Designing a minibinder for a DUF3168 domain-containing protein

A phenylalanine on a loop is the landmark of this site on the target, a DUF3168 domain-containing protein. The site also takes in a second loop, a helix and several strands, and the 93-residue binder meets it with two helices. All structures and binding outcomes here come from computational prediction, and none is measured.

Target sequence: MPIRNQIEAITQTLTGQPAFIYGTVNEINQLADDASFPCVFMYPLQPIGISAQVNGSVDNNFSVYLEFLYKTEFDQYTSDNETYVNQALRMANEFIVKASKYREGDGRYFRIKAGDKAKCLPVYNKFDVNSTGVNLTITLSTMYYEAF

Starting binder: SSQEELERQLEELKEEFRARRRVHRIQLQPVLDEREREGEAAVQALGSEQAQAQLRQQKHLELIQFEDQQHHDKNEELRPEYLQRKAEIEARF

Computed backbone of the complex, before any changes:
């Protein structure tokens, strides 16, 4: 199962059941529909590192860049939009907790890699639809190597 | 009705400014592409896979922050005009 499908599966368990969008900025900018929000937007995966464990198993490591977004209006000030940043931050925290516990039905799993810290940055008035939320950067590790 | 016409004019204003912001995003894309190429060149100059992975993540975040700043600056440029024209439309009804 591709990593984006595993991320999508976690997203479907989040409170509020955000839509999941994988792709480029241009693909999300073609959304003209308010019904697509809230959403989780996933950028294309970054190159994968491979780590060997002392027990002979192999971990695949990759960086995942996600944006947790709410529809906002262009005429709103930053202070008005901070409510949506806080809501998006709660969703990002929920995602991290659920991602840390994620299991495939056949016992496969990935985990947030120990030693790396999630980075979370607010984003304001992004995209044509005008959305606000947070960007989350995490590193995941899995014994599974089907990245695409 | 007067309310329907107000809503129509406000919607037209929104679409005009959405289109102006879209043009800015299209014009920004070559700048983003160039910065991405420069970042990848810096990554490829490093001699270890671990260092490359770390720098690539940093460059990705820097590119996101740069794009957000450009959008922010454009929004701050446009917002006063938008609010003025919105108020003018609302005052007519």
């Amino acid at each position: 199962m591709p990593i984006r499908n595993q991320i999508e599966a976690i997203t479907q368990t989040l409170t509020g059941q955000p839509a999941f969008i994988y792709g480029t900025v241009n693909e999300i900018n073609q959304l003209a529909d308010d019904a697509s929000f809230p959403c989780v937007f996933m950028y294309p995966l970054q190159p994968i590192g491979i780590s060997a464990q002392v027990n002979g198993s192999v971990d695949n490591n990759f960086s995942v860049y996600l944006e947790f977004l709410y529809k906002t209006e262009f005429d709103q000030y930053t202070s008005d939009n901070e409510t949506y940043v806080n809501q998006a931050l709660r969703m990002a925290n929920e995602f991290i907790v659920k991602a840390s516990k994620y299991r495939e039905g056949d016992g496969r799993y990935f985990r947030i890699k120990a030693g790396d810290k999630a980075k979370c940055l607010p984003v304001y008035n992004k995209f044509d639809v005008n959305s606000t939320g947070v960007n989350l950067t995490i590193t995941l590790s899995t014994m599974y190597y089907e990245a695409f | 009705s007067s309310q329907e016409e107000l809503e129509r004019q406000l919607e037209e204003l929104k679409e005009e400014f959405r289109a102006r912001r879209r043009v800015h995003r299209i014009q920004l894309q070559p700048v983003l592409d160039e910065r991405e190429r420069e970042g990848e060149a810096a990554v490829q100059a490093l001699g270890s896979e671990q260092a490359q992975a770390q720098l690539r993540q940093q460059k990705h975040l820097e590119l996101i922050q740069f794009e957000d700043q450009q959008h922010h600056d454009k929004n701050e440029e446009l917002r006063p005009e938008y609010l003025q024209r919105k108020a003018e439309i609302e005052a007519r009804f």

Each trial makes replacements in the incumbent, the best design so far, and is compared with it.

Trial 1. What does E49V+R79V do, when E49 has no steady partner and R79 hydrogen-bonds to the target's F74 backbone and rests on its Y77? Prediction: Binding is essentially unchanged, and the incumbent stays. V49 finds no lasting partner either, while V79 lies against target F74, which may offset the lost arginine contacts.

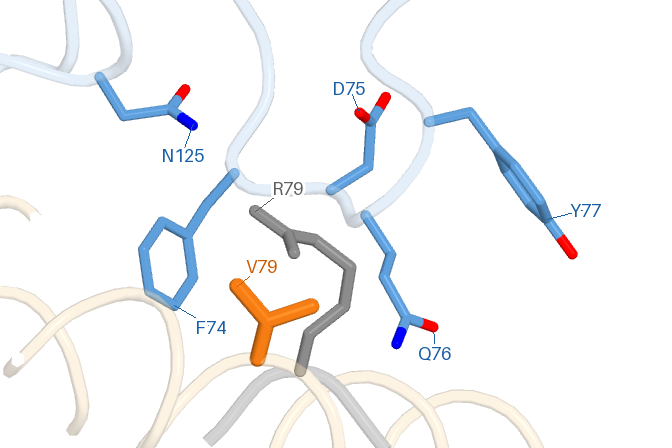
R79V beside target F74 and Y77, with the old side chain gray, the new one orange and target residues blue. The close-ups each come from a single predicted structure, whose polar contacts are dashed; the text follows the consensus of the predictions, so the two can differ.

Trial 2. R21 touches target F74 and hydrogen-bonds to the target loop at N125, F127 and N130, while L83 meets target D75 and Y77. What follows from R21P+L83K? Prediction: The pair destabilizes the complex. No reliable pose emerges. Proline could disrupt the first helix and cannot supply arginine's hydrogen bonds, but neither replacement is tested alone.

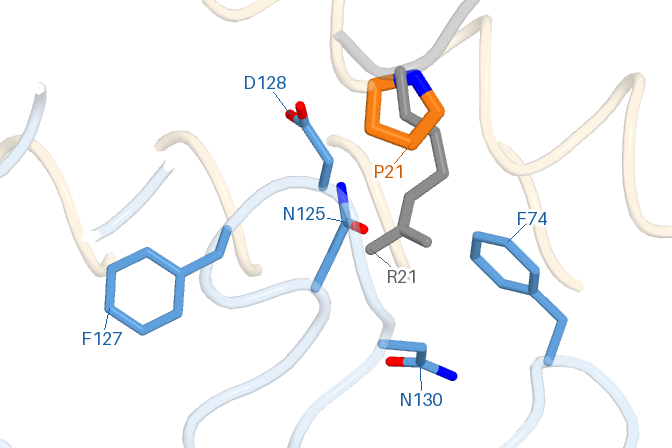
R21P near target F74, N125, F127 and N130.

Trial 3. How does I64Q+R79W fare, given that I64 rests on target Y43 and R79 contacts target F74 and Y77? Prediction: Binding weakens. W79 spreads along the target loop from F74 to Y77, but Q64 only grazes target Y43 and Y65. Lost nonpolar packing at 64 is one possible cause.

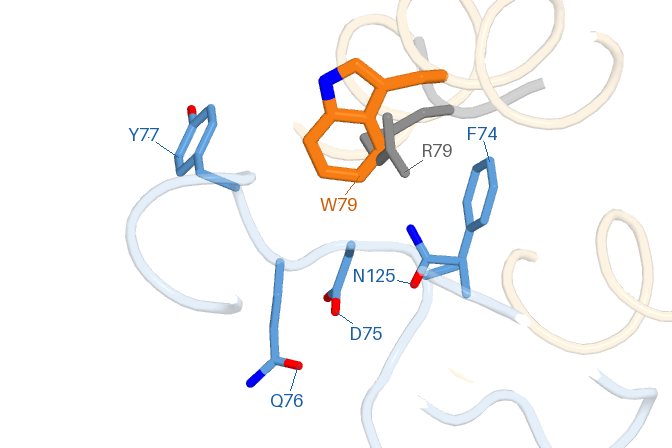
R79W along target F74, D75, Q76 and Y77.

Trial 4. What happens with R79N alone, replacing the arginine that reaches target F74 and Y77? Prediction: The complex is destabilized. Its pose is too uncertain for contacts to explain why. Since valine is tolerated in trial 1, losing arginine is probably not the whole story.

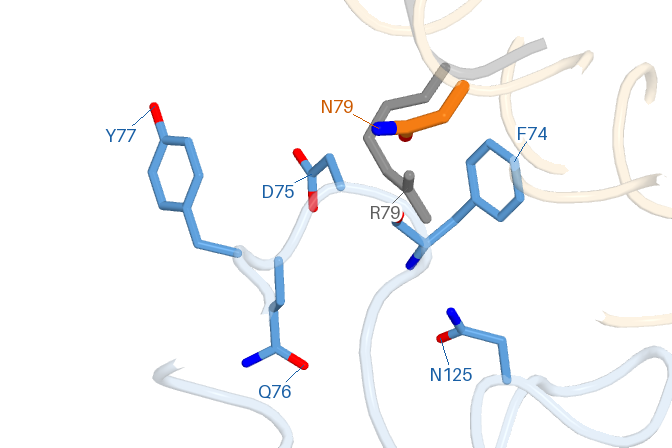
R79N near target F74, D75 and Y77.

Trial 5. H60, on the second helix, lies against target Y43 and Y65. What does H60L do? Prediction: It strengthens binding and enters the incumbent. L60 settles on target Q46, and binder Q57 gains contact with target Q46 and I48. A nonpolar side chain may suit this strand surface better than histidine.

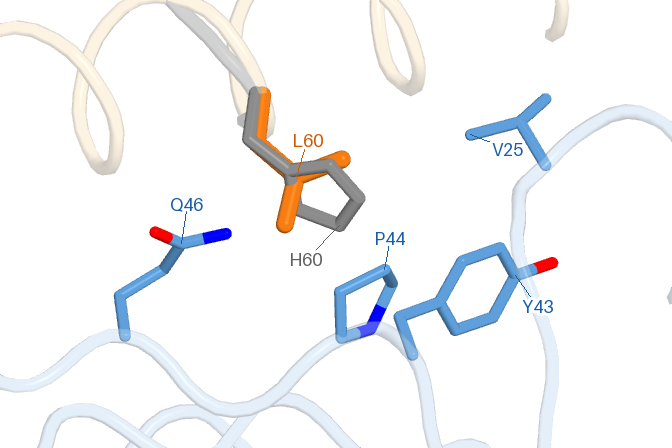
H60L near target Y43, P44 and Q46, with the old binder laid onto the new pose.

Trial 6. Q57 touches target Q46 and I48 and hydrogen-bonds to target S63. What comes of Q57A? Prediction: Alanine stabilizes the complex and is carried forward. A57 still touches Q46, its backbone hydrogen-bonds to target Y65, and binder L60 now reaches that tyrosine too. The smaller side chain probably lets the helix sit closer.

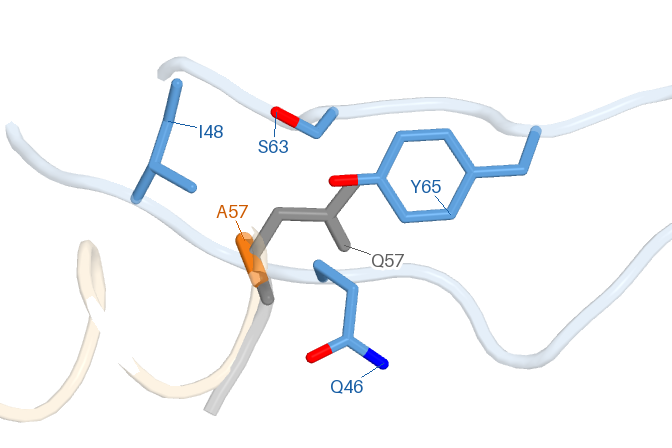
Q57A among target Q46, I48, S63 and Y65.

Trial 7. I64 now rests on both target Y43 and Y65. What is the effect of I64R? Prediction: Binding weakens sharply. R64 touches the same tyrosines, so the likely cost is placing a charge where a compact hydrocarbon sat.

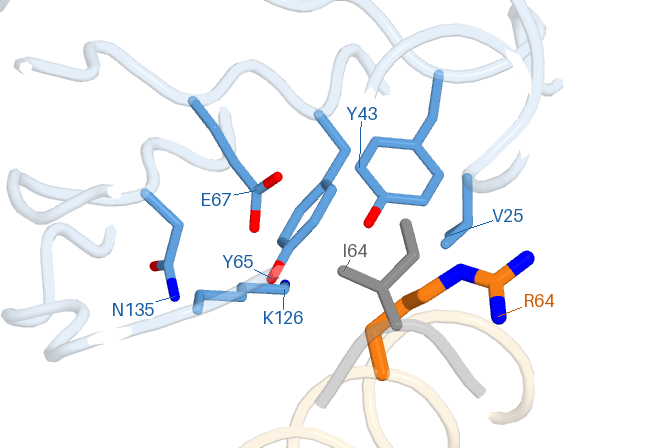
I64R beside target Y43, Y65 and K126.

Trial 8. What if I64F offers those two target tyrosines an aromatic ring instead? Prediction: The complex is greatly destabilized. F64 touches both and adds target V25, while binder A57 loses target Q46. The ring may be too bulky for the helix to seat well, suggesting that nonpolar character alone is insufficient.

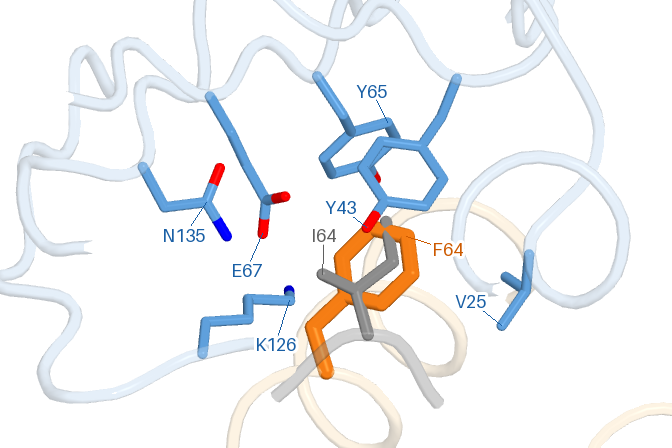
I64F beside target V25, Y43 and Y65.

Trial 9. On the first helix, Q29 leans on target N26. How does Q29Y compare? Prediction: It weakens binding. Y29 makes no lasting target contact, and binder A57 and L60 lose their hold on target Y65. The rigid ring may be unable to lie against N26 as a flexible chain can.

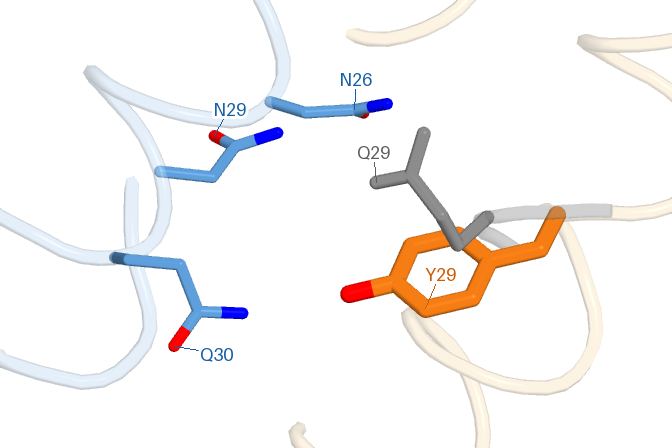
Q29Y near target N26, N29 and Q30.

Trial 10. Binder E67 hydrogen-bonds to target N29. What does reversing its charge with E67R do? Prediction: The reversal destabilizes the complex. R67 keeps that bond and gains others, including a salt bridge to the target's own E67, but sits near the positive target K126. Repulsion there may outweigh the gains.

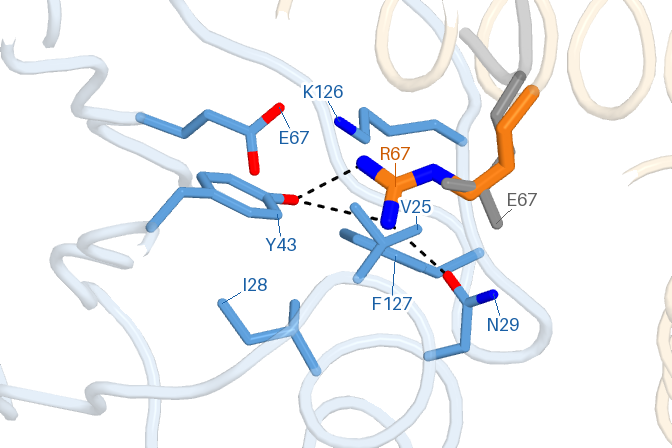
Binder E67R among target N29, Y43, E67 and K126.

Trial 11. R18 forms a salt bridge with target D33 and touches target D128 and V129. What happens with R18K? Prediction: Binding is weaker. K18 retains only the D128 contact, suggesting that arginine's reach and broad tip matter beyond its charge.

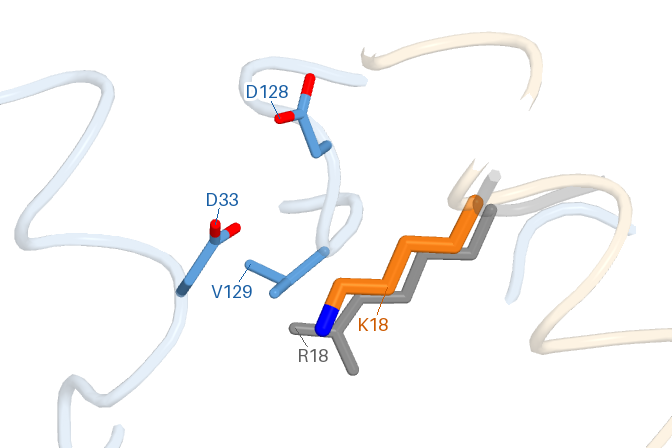
R18K near target D33, D128 and V129.

Trial 12. L60 sits against target P44, Q46 and Y65. What does L60K bring? Prediction: Lysine destabilizes the complex. K60 keeps Q46 and Y65 but loses P44. Like the comparison with histidine, this points to a preference for a nonpolar side chain.

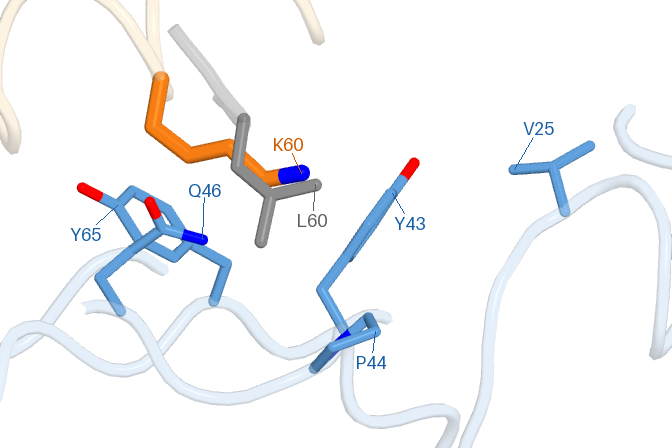
L60K beside target P44, Q46 and Y65.

Trial 13. Q58 only brushes target Y65, while I64 lies on target Y43 and Y65. How does Q58I+I64T fare? Prediction: Together they weaken binding severely. I58 has no steady partner, and T64 touches both tyrosines and hydrogen-bonds to Y65. That bond may not repay the lost hydrocarbon, though the two effects cannot be separated.

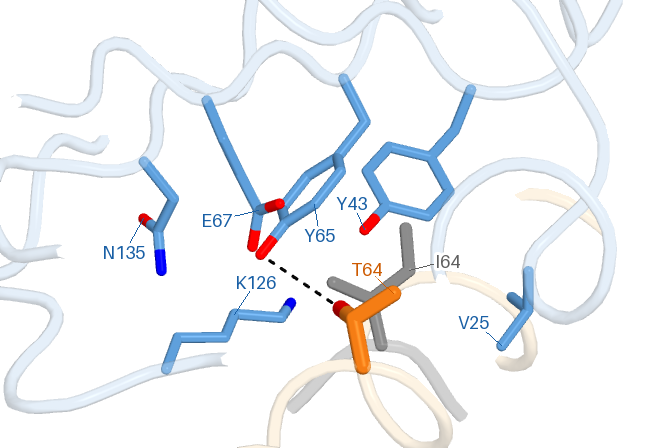
I64T beside target Y43 and Y65.

Trial 14. With I64 on the same tyrosines and L78 on target F74, what results from I64V+L78Y? Prediction: The complex is much less stable. V64 reaches only target Y43, while Y78 stays on F74. Valine may be too short to span both tyrosines, although Y78 could share the blame.

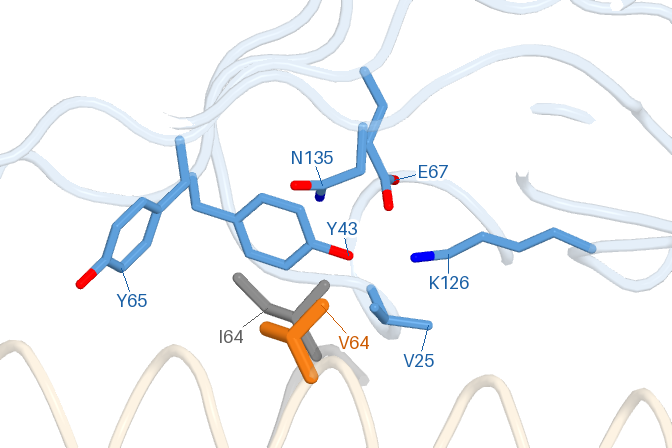
I64V near target Y43 and Y65.

Trial 15. What does E67D do, shortening the binder side chain that hydrogen-bonds to target N29? Prediction: Binding strengthens, and this becomes the incumbent. D67 keeps the bond, touches target V25 and forms a salt bridge with target K126. The shorter acid seems to place its charge better, beside the lysine that may have repelled arginine.

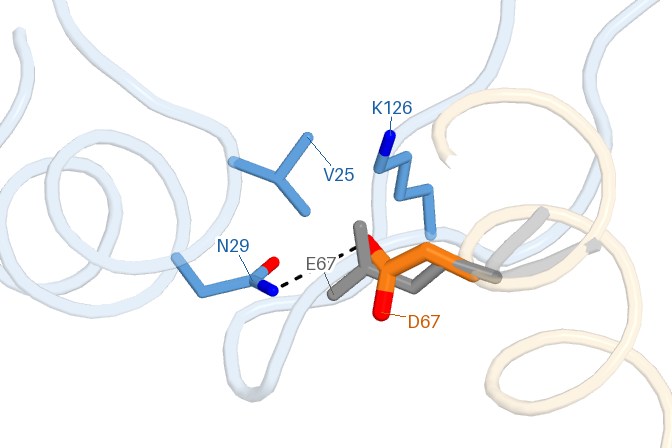
Binder E67D among target V25, N29 and K126.

Trial 16. Q29 touches target N26, while D68 touches target V123, pairs with target K126 and lies near the negative target E67. What follows from Q29M+D68N? Prediction: The pair stabilizes the complex, and both are kept. M29 stays on N26, joined by binder L32, and N68 hydrogen-bonds to target E67 and K126. Relief of repulsion between the acids is a plausible reason, but methionine may also contribute.

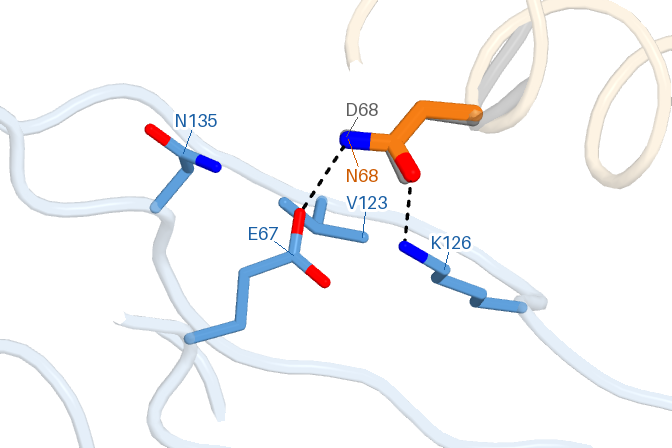
D68N beside target E67, V123 and K126.

Trial 17. H71 lies against target K126 and F127 and hydrogen-bonds to target N29 and the F127 backbone. What is the effect of H71Q? Prediction: Binding is about level, so the incumbent stands. Q71 preserves both hydrogen bonds and the K126 contact, which may explain why it can substitute for histidine.

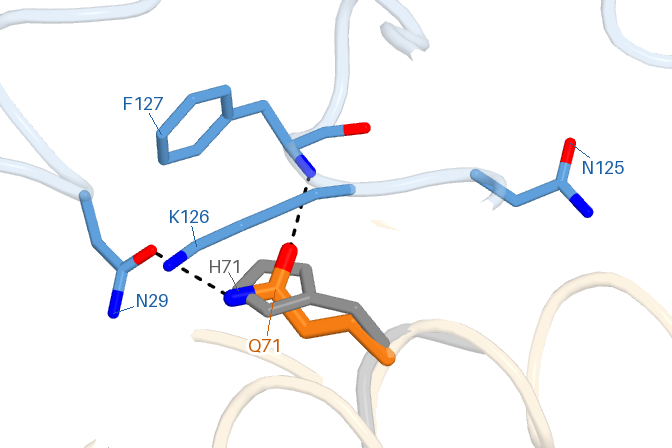
H71Q near target N29, K126 and F127.

The best design overall comes from trial 16 and carries Q29M+Q57A+H60L+E67D+D68N. It is predicted to bind far more strongly than the start, with a confidently modelled interface.

Final binder: SSQEELERQLEELKEEFRARRRVHRIQLMPVLDEREREGEAAVQALGSEQAQAQLRAQKLLELIQFDNQQHHDKNEELRPEYLQRKAEIEARF

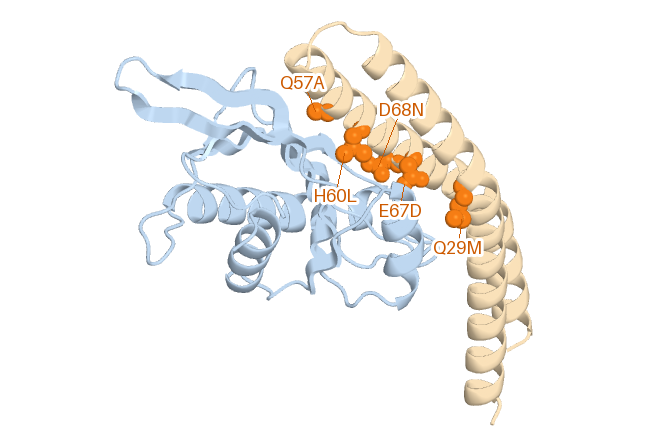
The whole final complex, with the target pale blue, the binder pale orange and side chains that differ from the start as orange spheres.

Against the target's strands, the predictions favor a closely fitted nonpolar face: alanine at binder position 57, leucine at 60 and isoleucine at 64, spanning target Y43 and Y65. Around target K126, they favor a short acid at 67 and hydrogen bonding from histidine or glutamine at 71. A neutral amide at 68 is favored in combination with methionine at 29, which faces target N26.

In the modelled complex, binder R18, R21 and R25 hold the target loop around D128, while binder F17, R21, N75, L78 and Y82 surround the landmark F74, though most of these positions are not tested individually. The predictions argue against proline at 21 (tested only in a pair), lysine at 18 or 60, tyrosine at 29, arginine at 67 and asparagine at 79. Above all, they favor keeping I64, since every variant that replaces it is predicted to weaken binding.